Substitutions in a minibinder against a eukaryotic ribosomal protein/NADH dehydrogenase domain-containing protein

Target sequence: MAWTGTLSRSVKEIRFLFCQSSPASFAAREFVKKNYAEIKSRNPSVPFLVRECSGVQPQLWARYEMGVERCVNLDGLTEAQIDRKLQELAKIGESAKAK

Starting binder: GKEEIERLADAFIESLKNGQTIIAEINLYDFLIFKVGLDPETAKEFVEEFMKEVKNASEEEMKKEFLEFAKEVLKEAQ

The two are predicted to dock like this:
């Protein structure tokens, strides 16, 4: 995931929220399992937080400058689609900083 | 320190008790990558192996295994 090298310049924090067992959160769980080590090692200053809660729909949050946040619902998405959503959140932060 | 490693072991065990397997694995990754200094691929191998070893362990066995695991990976890094 070459794009993750710029994450520290675009977001202040990434959060995943999902259920530890539900099928609706399966792709989110798998995405985190497969990618956490690389993303965190490439972006050590960016908190990459995970919360496992019973009964929640899978969600991806990004926090930006000035406390601005954005949420993406991950229900129904594949791992590849989740990857693209994270890229979109990073692009939003890059666009805001370019101003 | 030995006290920091014991705190990590207790947090790992607590996460598993709450059914929060991904959080437990993430805590191991943070330790292996930032405290030990492993590359991501090596860290993944260690986490997978350790999770297999503790799958059916009691809490007391998990703590013993965690402390031994931490000692081994710190030696391998040095």
């Amino acid at each position: 995931m070459a794009w993750t090298g710029t994450l520290s310049r675009s977001v202040k924090e990434i959060r995943f929220l999902f259920c530890q067992s539900s099928p609706a959160s399966f792709a989110a769980r798998e995405f985190v399992k497969k990618n956490y080590a690389e993303i965190k090692s490439r972006n050590p200053s960016v908190p990459f937080l995970v919360r496992e809660c019973s009964g929640v729909q899978p969600q991806l949050w990004a926090r930006y400058e000035m406390g601005v946040e954005r949420c993406v619902n991950l229900d129904g998405l594949t791992e590849a689609q989740i990857d693209r959503k994270l890229q979109e959140l990073a692009k939003i932060g890059e666009s805001a900083k370019a101003k | 320190g030995k006290e920091e490693i014991e705190r990590l072991a207790d947090a790992f065990i607590e996460s598993l008790k709450n059914g929060q397997t991904i959080i437990a694995e993430i805590n191991l990754y943070d330790f292996l990558i930032f405290k030990v200094g492993l590359d991501p691929e090596t860290a993944k191998e260690f986490v997978e192996e350790f999770m297999k070893e503790v799958k059916n362990a009691s809490e007391e066995e998990m703590k013993k295994e965690f402390l031994e695991f931490a000692k081994e990976v710190l030696k391998e890094a040095q």

All structures and effects on binding here are computed predictions, and none was measured.

1. The first variant combined I22V and I26V in the binder's second helix. Ile22 had packed against target Phe18, Val32, Lys33 and Glu52, with a backbone hydrogen bond to Glu52, while Ile26 touched target Tyr36 and Val50. What the pair did, basically, was boost predicted binding, and both were kept. Val22 retained those contacts and added Arg29 and Val50, while Val26 touched only Tyr36. Smaller side chains may have let the helix settle closer, though neither substitution was tried alone.

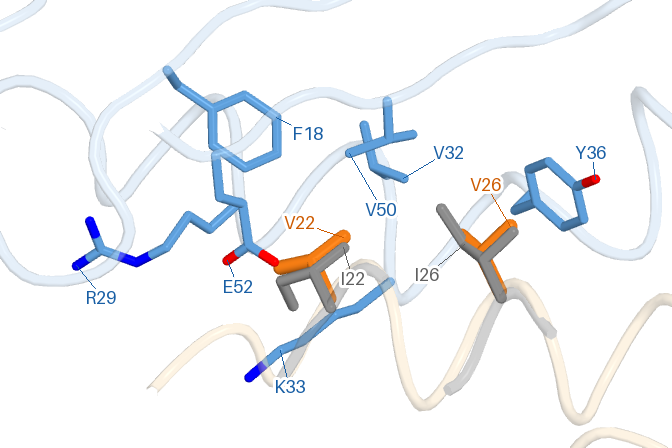
I22V and I26V near target Phe18, Val32, Tyr36 and Val50, with old side chains gray, new ones orange and target residues blue. The close-ups each come from a single predicted structure, whose polar contacts are dashed; the text goes by what most predictions agree on, which may be fewer bonds.

2. Next came F34L and K44P. Phe34 had rested on target Lys40 and Pro44, and Lys44, in the third helix, had hydrogen-bonded to the backbone of target Lys34. The predicted outlook for binding was negative. Leu34 found no steady partner, Pro44 only grazed target Ala37, and binder Ile33 and Pro40 lost that alanine. Proline cannot donate a hydrogen bond and tends to disturb helices, so either substitution could have been responsible.

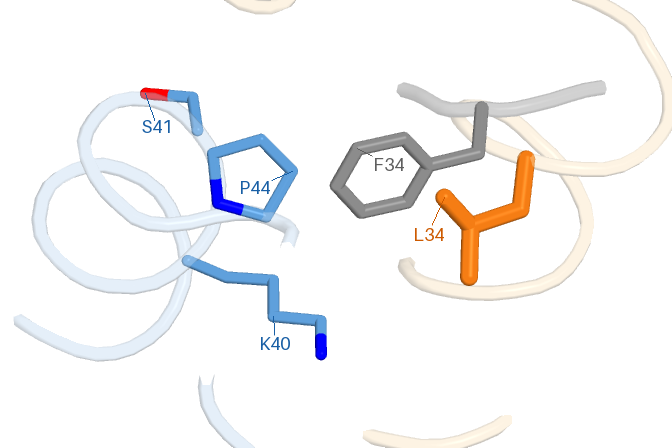
F34L beside target Lys40, Ser41 and Pro44.

3. I23T replaced an isoleucine that packed on target Val50 and Glu52 and made a backbone hydrogen bond to Glu52. This variant was predicted to strengthen binding and was carried forward. Thr23 gave up the packing but kept the backbone bond and added another hydrogen bond to Glu52. A hydroxyl probably suited that acidic neighbour better than hydrocarbon did.

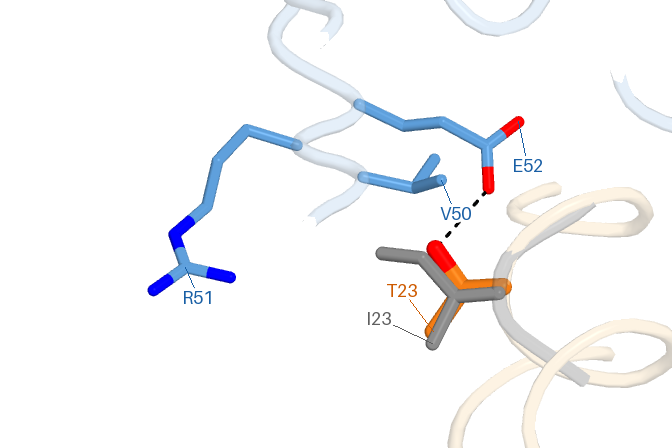
I23T beside target Val50, Arg51 and Glu52.

4. I33T and P40L changed two residues touching target Ala37, with Pro40 also reaching target Glu38 and Ser41. Predicted binding fell far below that of the best design so far. Thr33 had no steady contact, Leu40 touched only Ala37, and binder Glu25 and Phe34 lost target Lys33 and Pro44, respectively. Threonine may have been too short and polar to cover the alanine, or leucine too bulky at position 40.

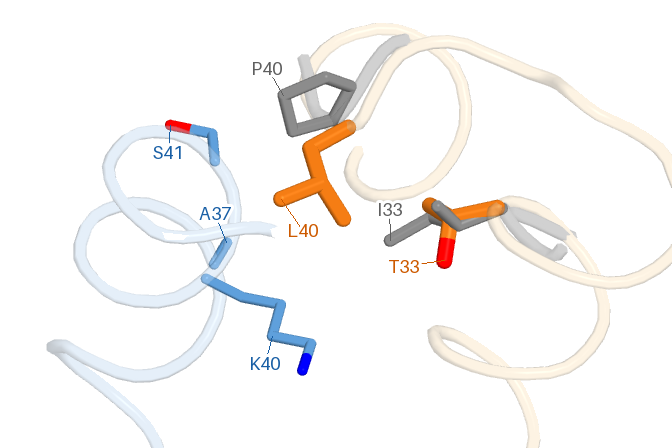
P40L and I33T near target Ala37, Lys40 and Ser41, with the old binder laid onto the new pose.

5. Q20R altered a binder loop residue that lay against target Glu52 and hydrogen-bonded to its backbone. Predicted binding stayed put, so Gln20 remained. Arg20 made the same contacts, with no salt bridge to the glutamate, suggesting that the extra charge had little to offer.

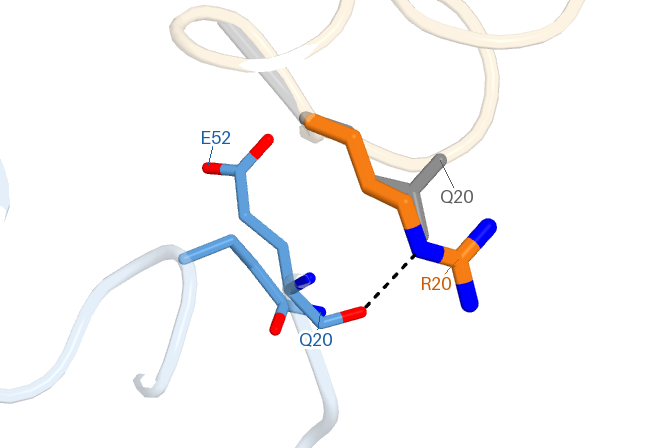
Q20R with target Gln20 and Glu52.

6. V22T was paired with Y29E. Val22 had sat among target Phe18, Arg29, Val32, Lys33 and Glu52, and Tyr29 had covered target Tyr36 and Ala37. With these substitutions, modelled binding appeared greatly diminished. Thr22 gained a hydrogen bond to Glu52 but lost Arg29, and Glu29 only brushed Lys33, Tyr36 and Ala37. Placing a hydroxyl or a charge against largely nonpolar surfaces was probably costly.

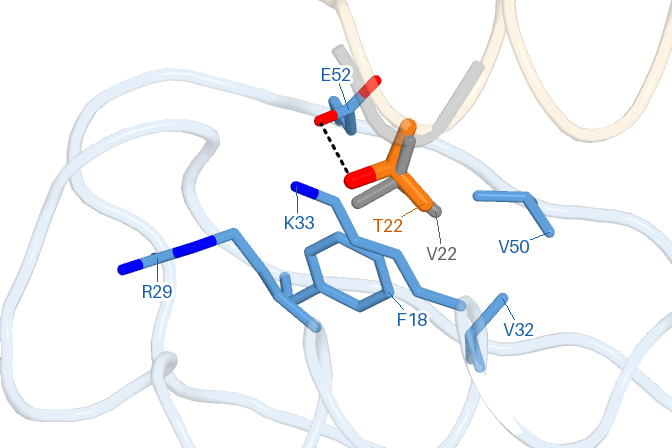
V22T among target Phe18, Arg29, Val32, Lys33 and Glu52.

7. V22F and D30E changed that same valine and an aspartate that packed on and hydrogen-bonded to target Tyr36. Their effect was a large drop in predicted binding. The binder shifted, Phe22 lost target Phe18, Arg29 and Glu52, and binder Gln20 and Thr23 lost their bonds to the Glu52 backbone. Glu30 kept Tyr36, reached target Phe48 and Leu49 and formed a salt bridge with target Lys40, evidently without compensating. The phenyl ring may have been too large for the valine's niche.

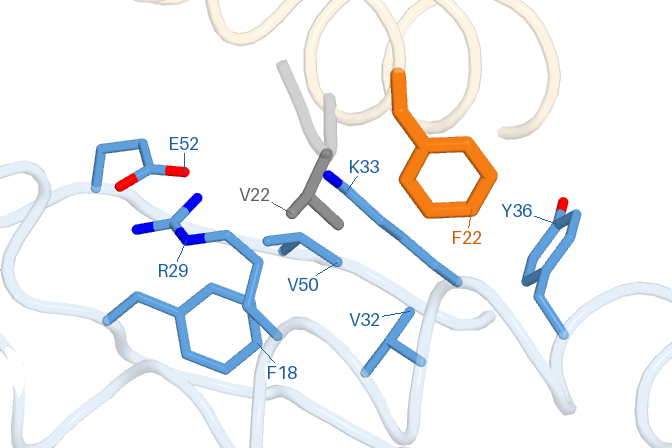
V22F near target Phe18, Val32, Lys33, Tyr36 and Glu52.

8. Another variant joined V22F to P40E, replacing the valine by target Phe18 and Val32 and the proline on target Ala37, Glu38 and Ser41. The computed binding outlook was strongly negative. No reliable binding arrangement emerged, so contacts could not explain it. Crowding at position 22 and repulsion between Glu40 and target Glu38 were both plausible.

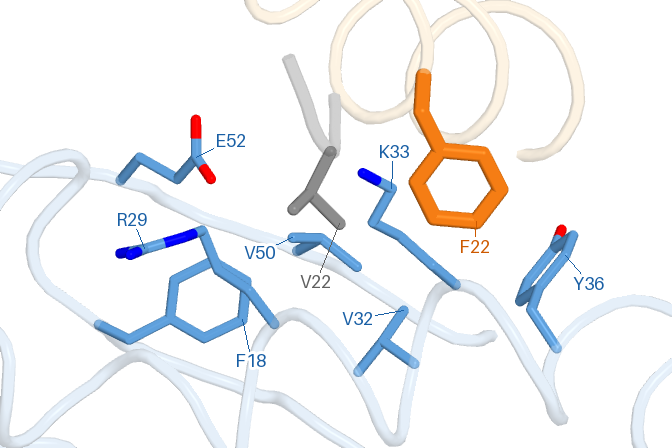
V22F with target Phe18, Arg29, Val32 and Glu52.

9. R7E was tried with Q20R. Arg7, in the first helix, had no steady target contact, whereas Gln20 touched target Glu52. The pair was predicted to leave binding essentially unchanged and was not kept. Glu7 also stayed clear of the target and Arg20 reproduced the glutamine's contacts, so the charge reversal was probably too remote to matter.

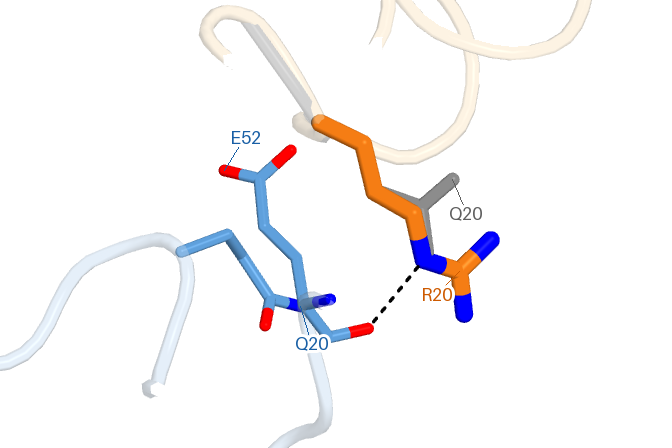
Q20R beside target Gln20 and Glu52.

10. Y29L replaced the aromatic ring lying on target Tyr36 and Ala37. The prediction placed it level with the best design so far, and the tyrosine stayed. Leu29 packed on both residues, suggesting that an aliphatic side chain could do the same job.

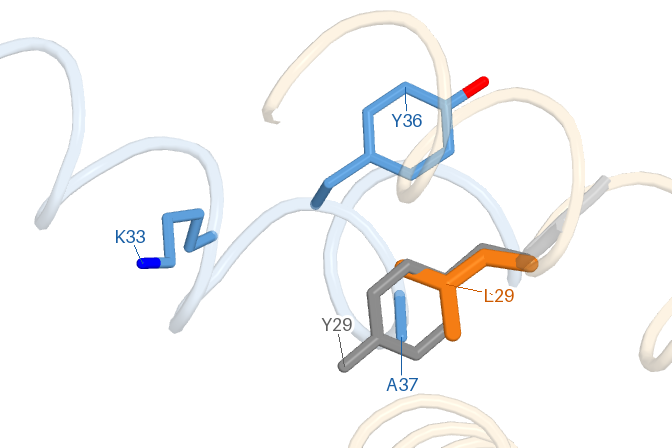
Y29L near target Lys33, Tyr36 and Ala37.

11. Y29N put a small polar residue over the same two target residues. Again, predicted binding held steady and Tyr29 was retained. Asn29 kept Tyr36 but lost Ala37, so this position apparently needed neither bulk nor its alanine contact.

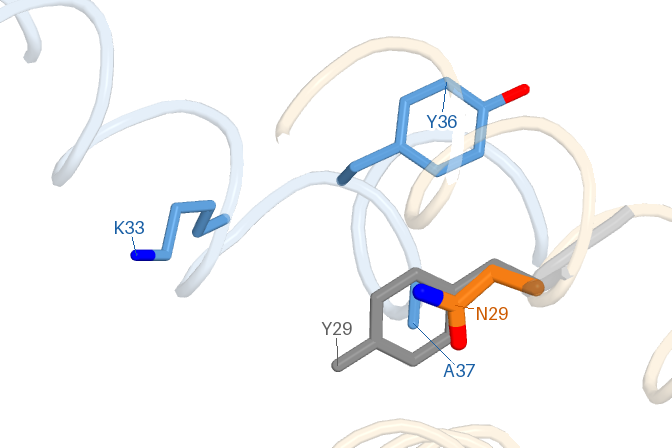
Y29N near target Lys33, Tyr36 and Ala37.

12. E25F and F34L replaced a glutamate resting on target Lys33 and the phenylalanine on target Lys40 and Pro44. In their presence, modelled binding appeared diminished. Phe25 hardly reached Lys33, Leu34 had no steady contact, and binder Ile33 and Pro40 came away from target Ala37. The same losses in variant 2 pointed toward F34L, although it was never isolated.

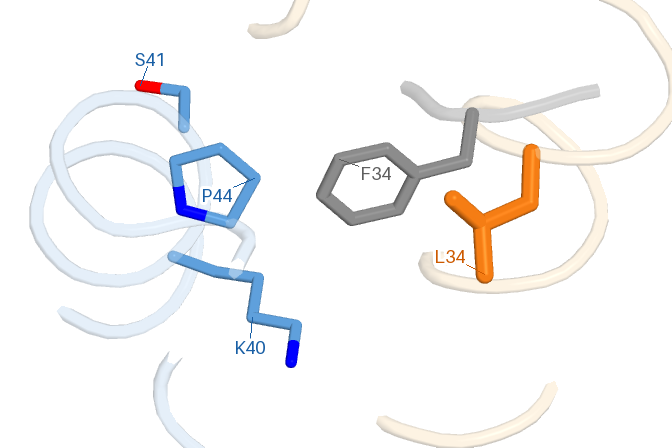
F34L with target Lys40, Ser41 and Pro44.

13. E25Q and I33V altered the residues packing on target Lys33 and Ala37, respectively. Together they reduced predicted binding. Gln25 hydrogen-bonded to the Lys33 backbone, but Val33 had no steady contact and binder Pro40 also lost Ala37. Like threonine, valine may have been too short at position 33.

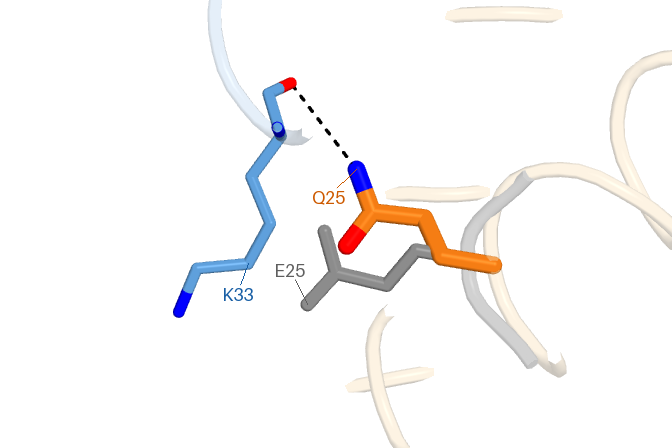
E25Q beside target Lys33.

14. E25M alone removed the negative charge lying against target Lys33. The predicted outlook was neutral, and Glu25 stayed. Met25 packed on the same lysine, suggesting that a flexible chain alongside it mattered more than charge.

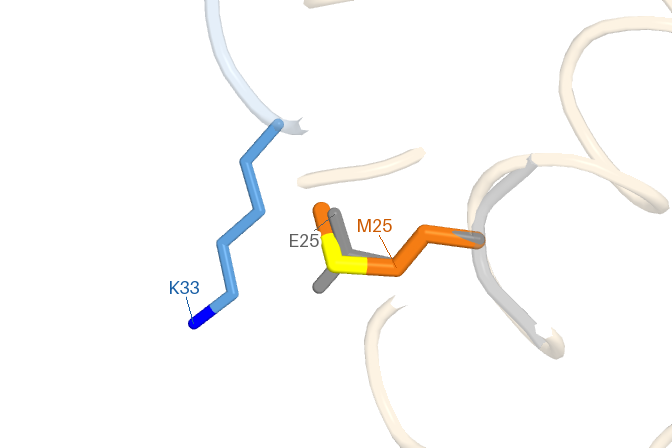
E25M beside target Lys33.

15. V22R and D30S replaced the valine nestled by target Phe18 and Val32 and the aspartate bonded to target Tyr36. The combination was predicted to weaken binding severely. The model found no dependable placement, leaving no contacts to interpret. Arginine would have brought bulk and positive charge near target Arg29 and Lys33, while serine may not have reached Tyr36.

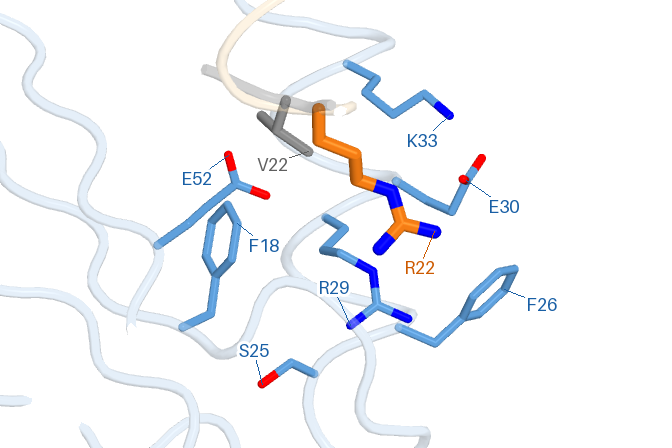
V22R near target Phe18, Arg29, Lys33 and Glu52, with the variant laid onto the earlier design's pose.

16. I33L and P40A revisited the two residues on target Ala37, of which Pro40 also touched target Glu38 and Ser41. The prediction put this variant above the best design so far, and both substitutions were kept. Leu33 and Ala40 each packed only on Ala37, so the contacts did not explain the gain. Both residues favor helices, and they may have fitted around the alanine more comfortably.

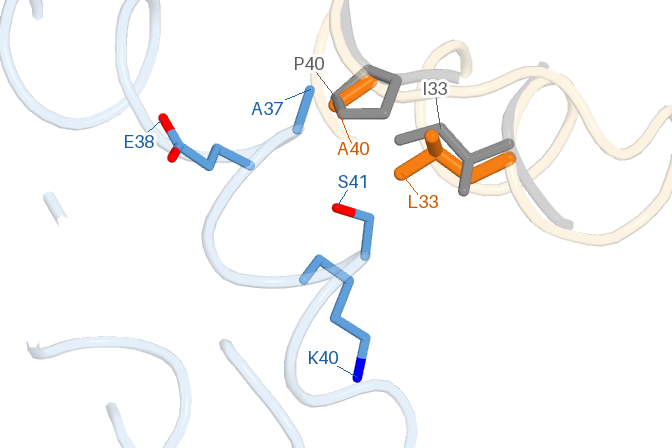
P40A and I33L near target Ala37, Glu38, Lys40 and Ser41.

17. Q20R was combined with F34D, changing the glutamine on target Glu52 and the ring on target Lys40 and Pro44. Predicted binding stayed about the same, and neither was adopted. Arg20 kept the glutamine's contacts, while Asp34 and binder Asp30 both formed salt bridges with Lys40. These may have offset the lost packing, which leucine at position 34 could not have done.

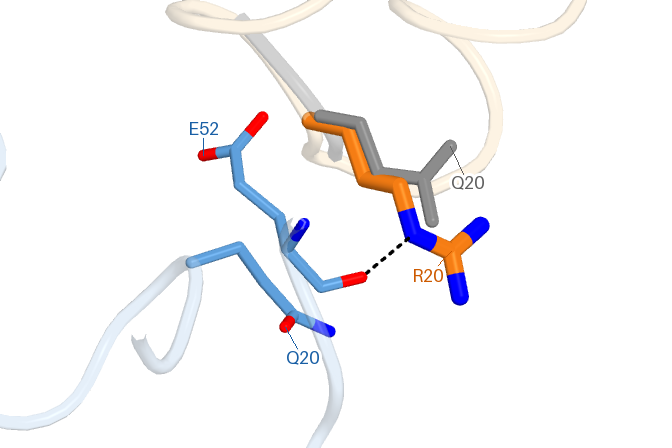
Q20R next to target Gln20 and Glu52.

The best design overall was variant 16, carrying I22V, I23T, I26V, I33L and P40A. It was predicted to bind far better than the starting binder, with a confidently modelled interface.

Final binder: GKEEIERLADAFIESLKNGQTVTAEVNLYDFLLFKVGLDAETAKEFVEEFMKEVKNASEEEMKKEFLEFAKEVLKEAQ

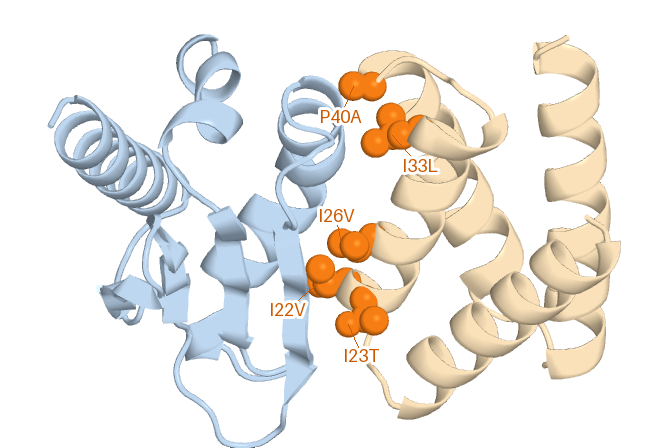
The final complex, with the target pale blue, the binder pale orange and side chains that differ from the start as orange spheres.

Against this target, the predictions favored a compact hydrophobic residue at binder position 22, beside target Phe18 and Val32, and hydrogen bonds to target Glu52 from Gln20, the Val22 backbone and Thr23. Val26 and Asp30 held target Tyr36. Around target Ala37, leucine at 33 with alanine at 40 did best, supported by Lys44. Position 34 seemed to need a way of engaging target Lys40, by aromatic packing or a salt bridge. Positions 20, 25 and 29 tolerated some change.

The predictions argued against bulky or polar residues at 22, shorter ones at 33, leucine or glutamate at 40, leucine at 34 and proline at 44. Replacing Asp30 or putting glutamate at 29 also looked risky. All these warnings came from paired substitutions, so individual blame remained uncertain.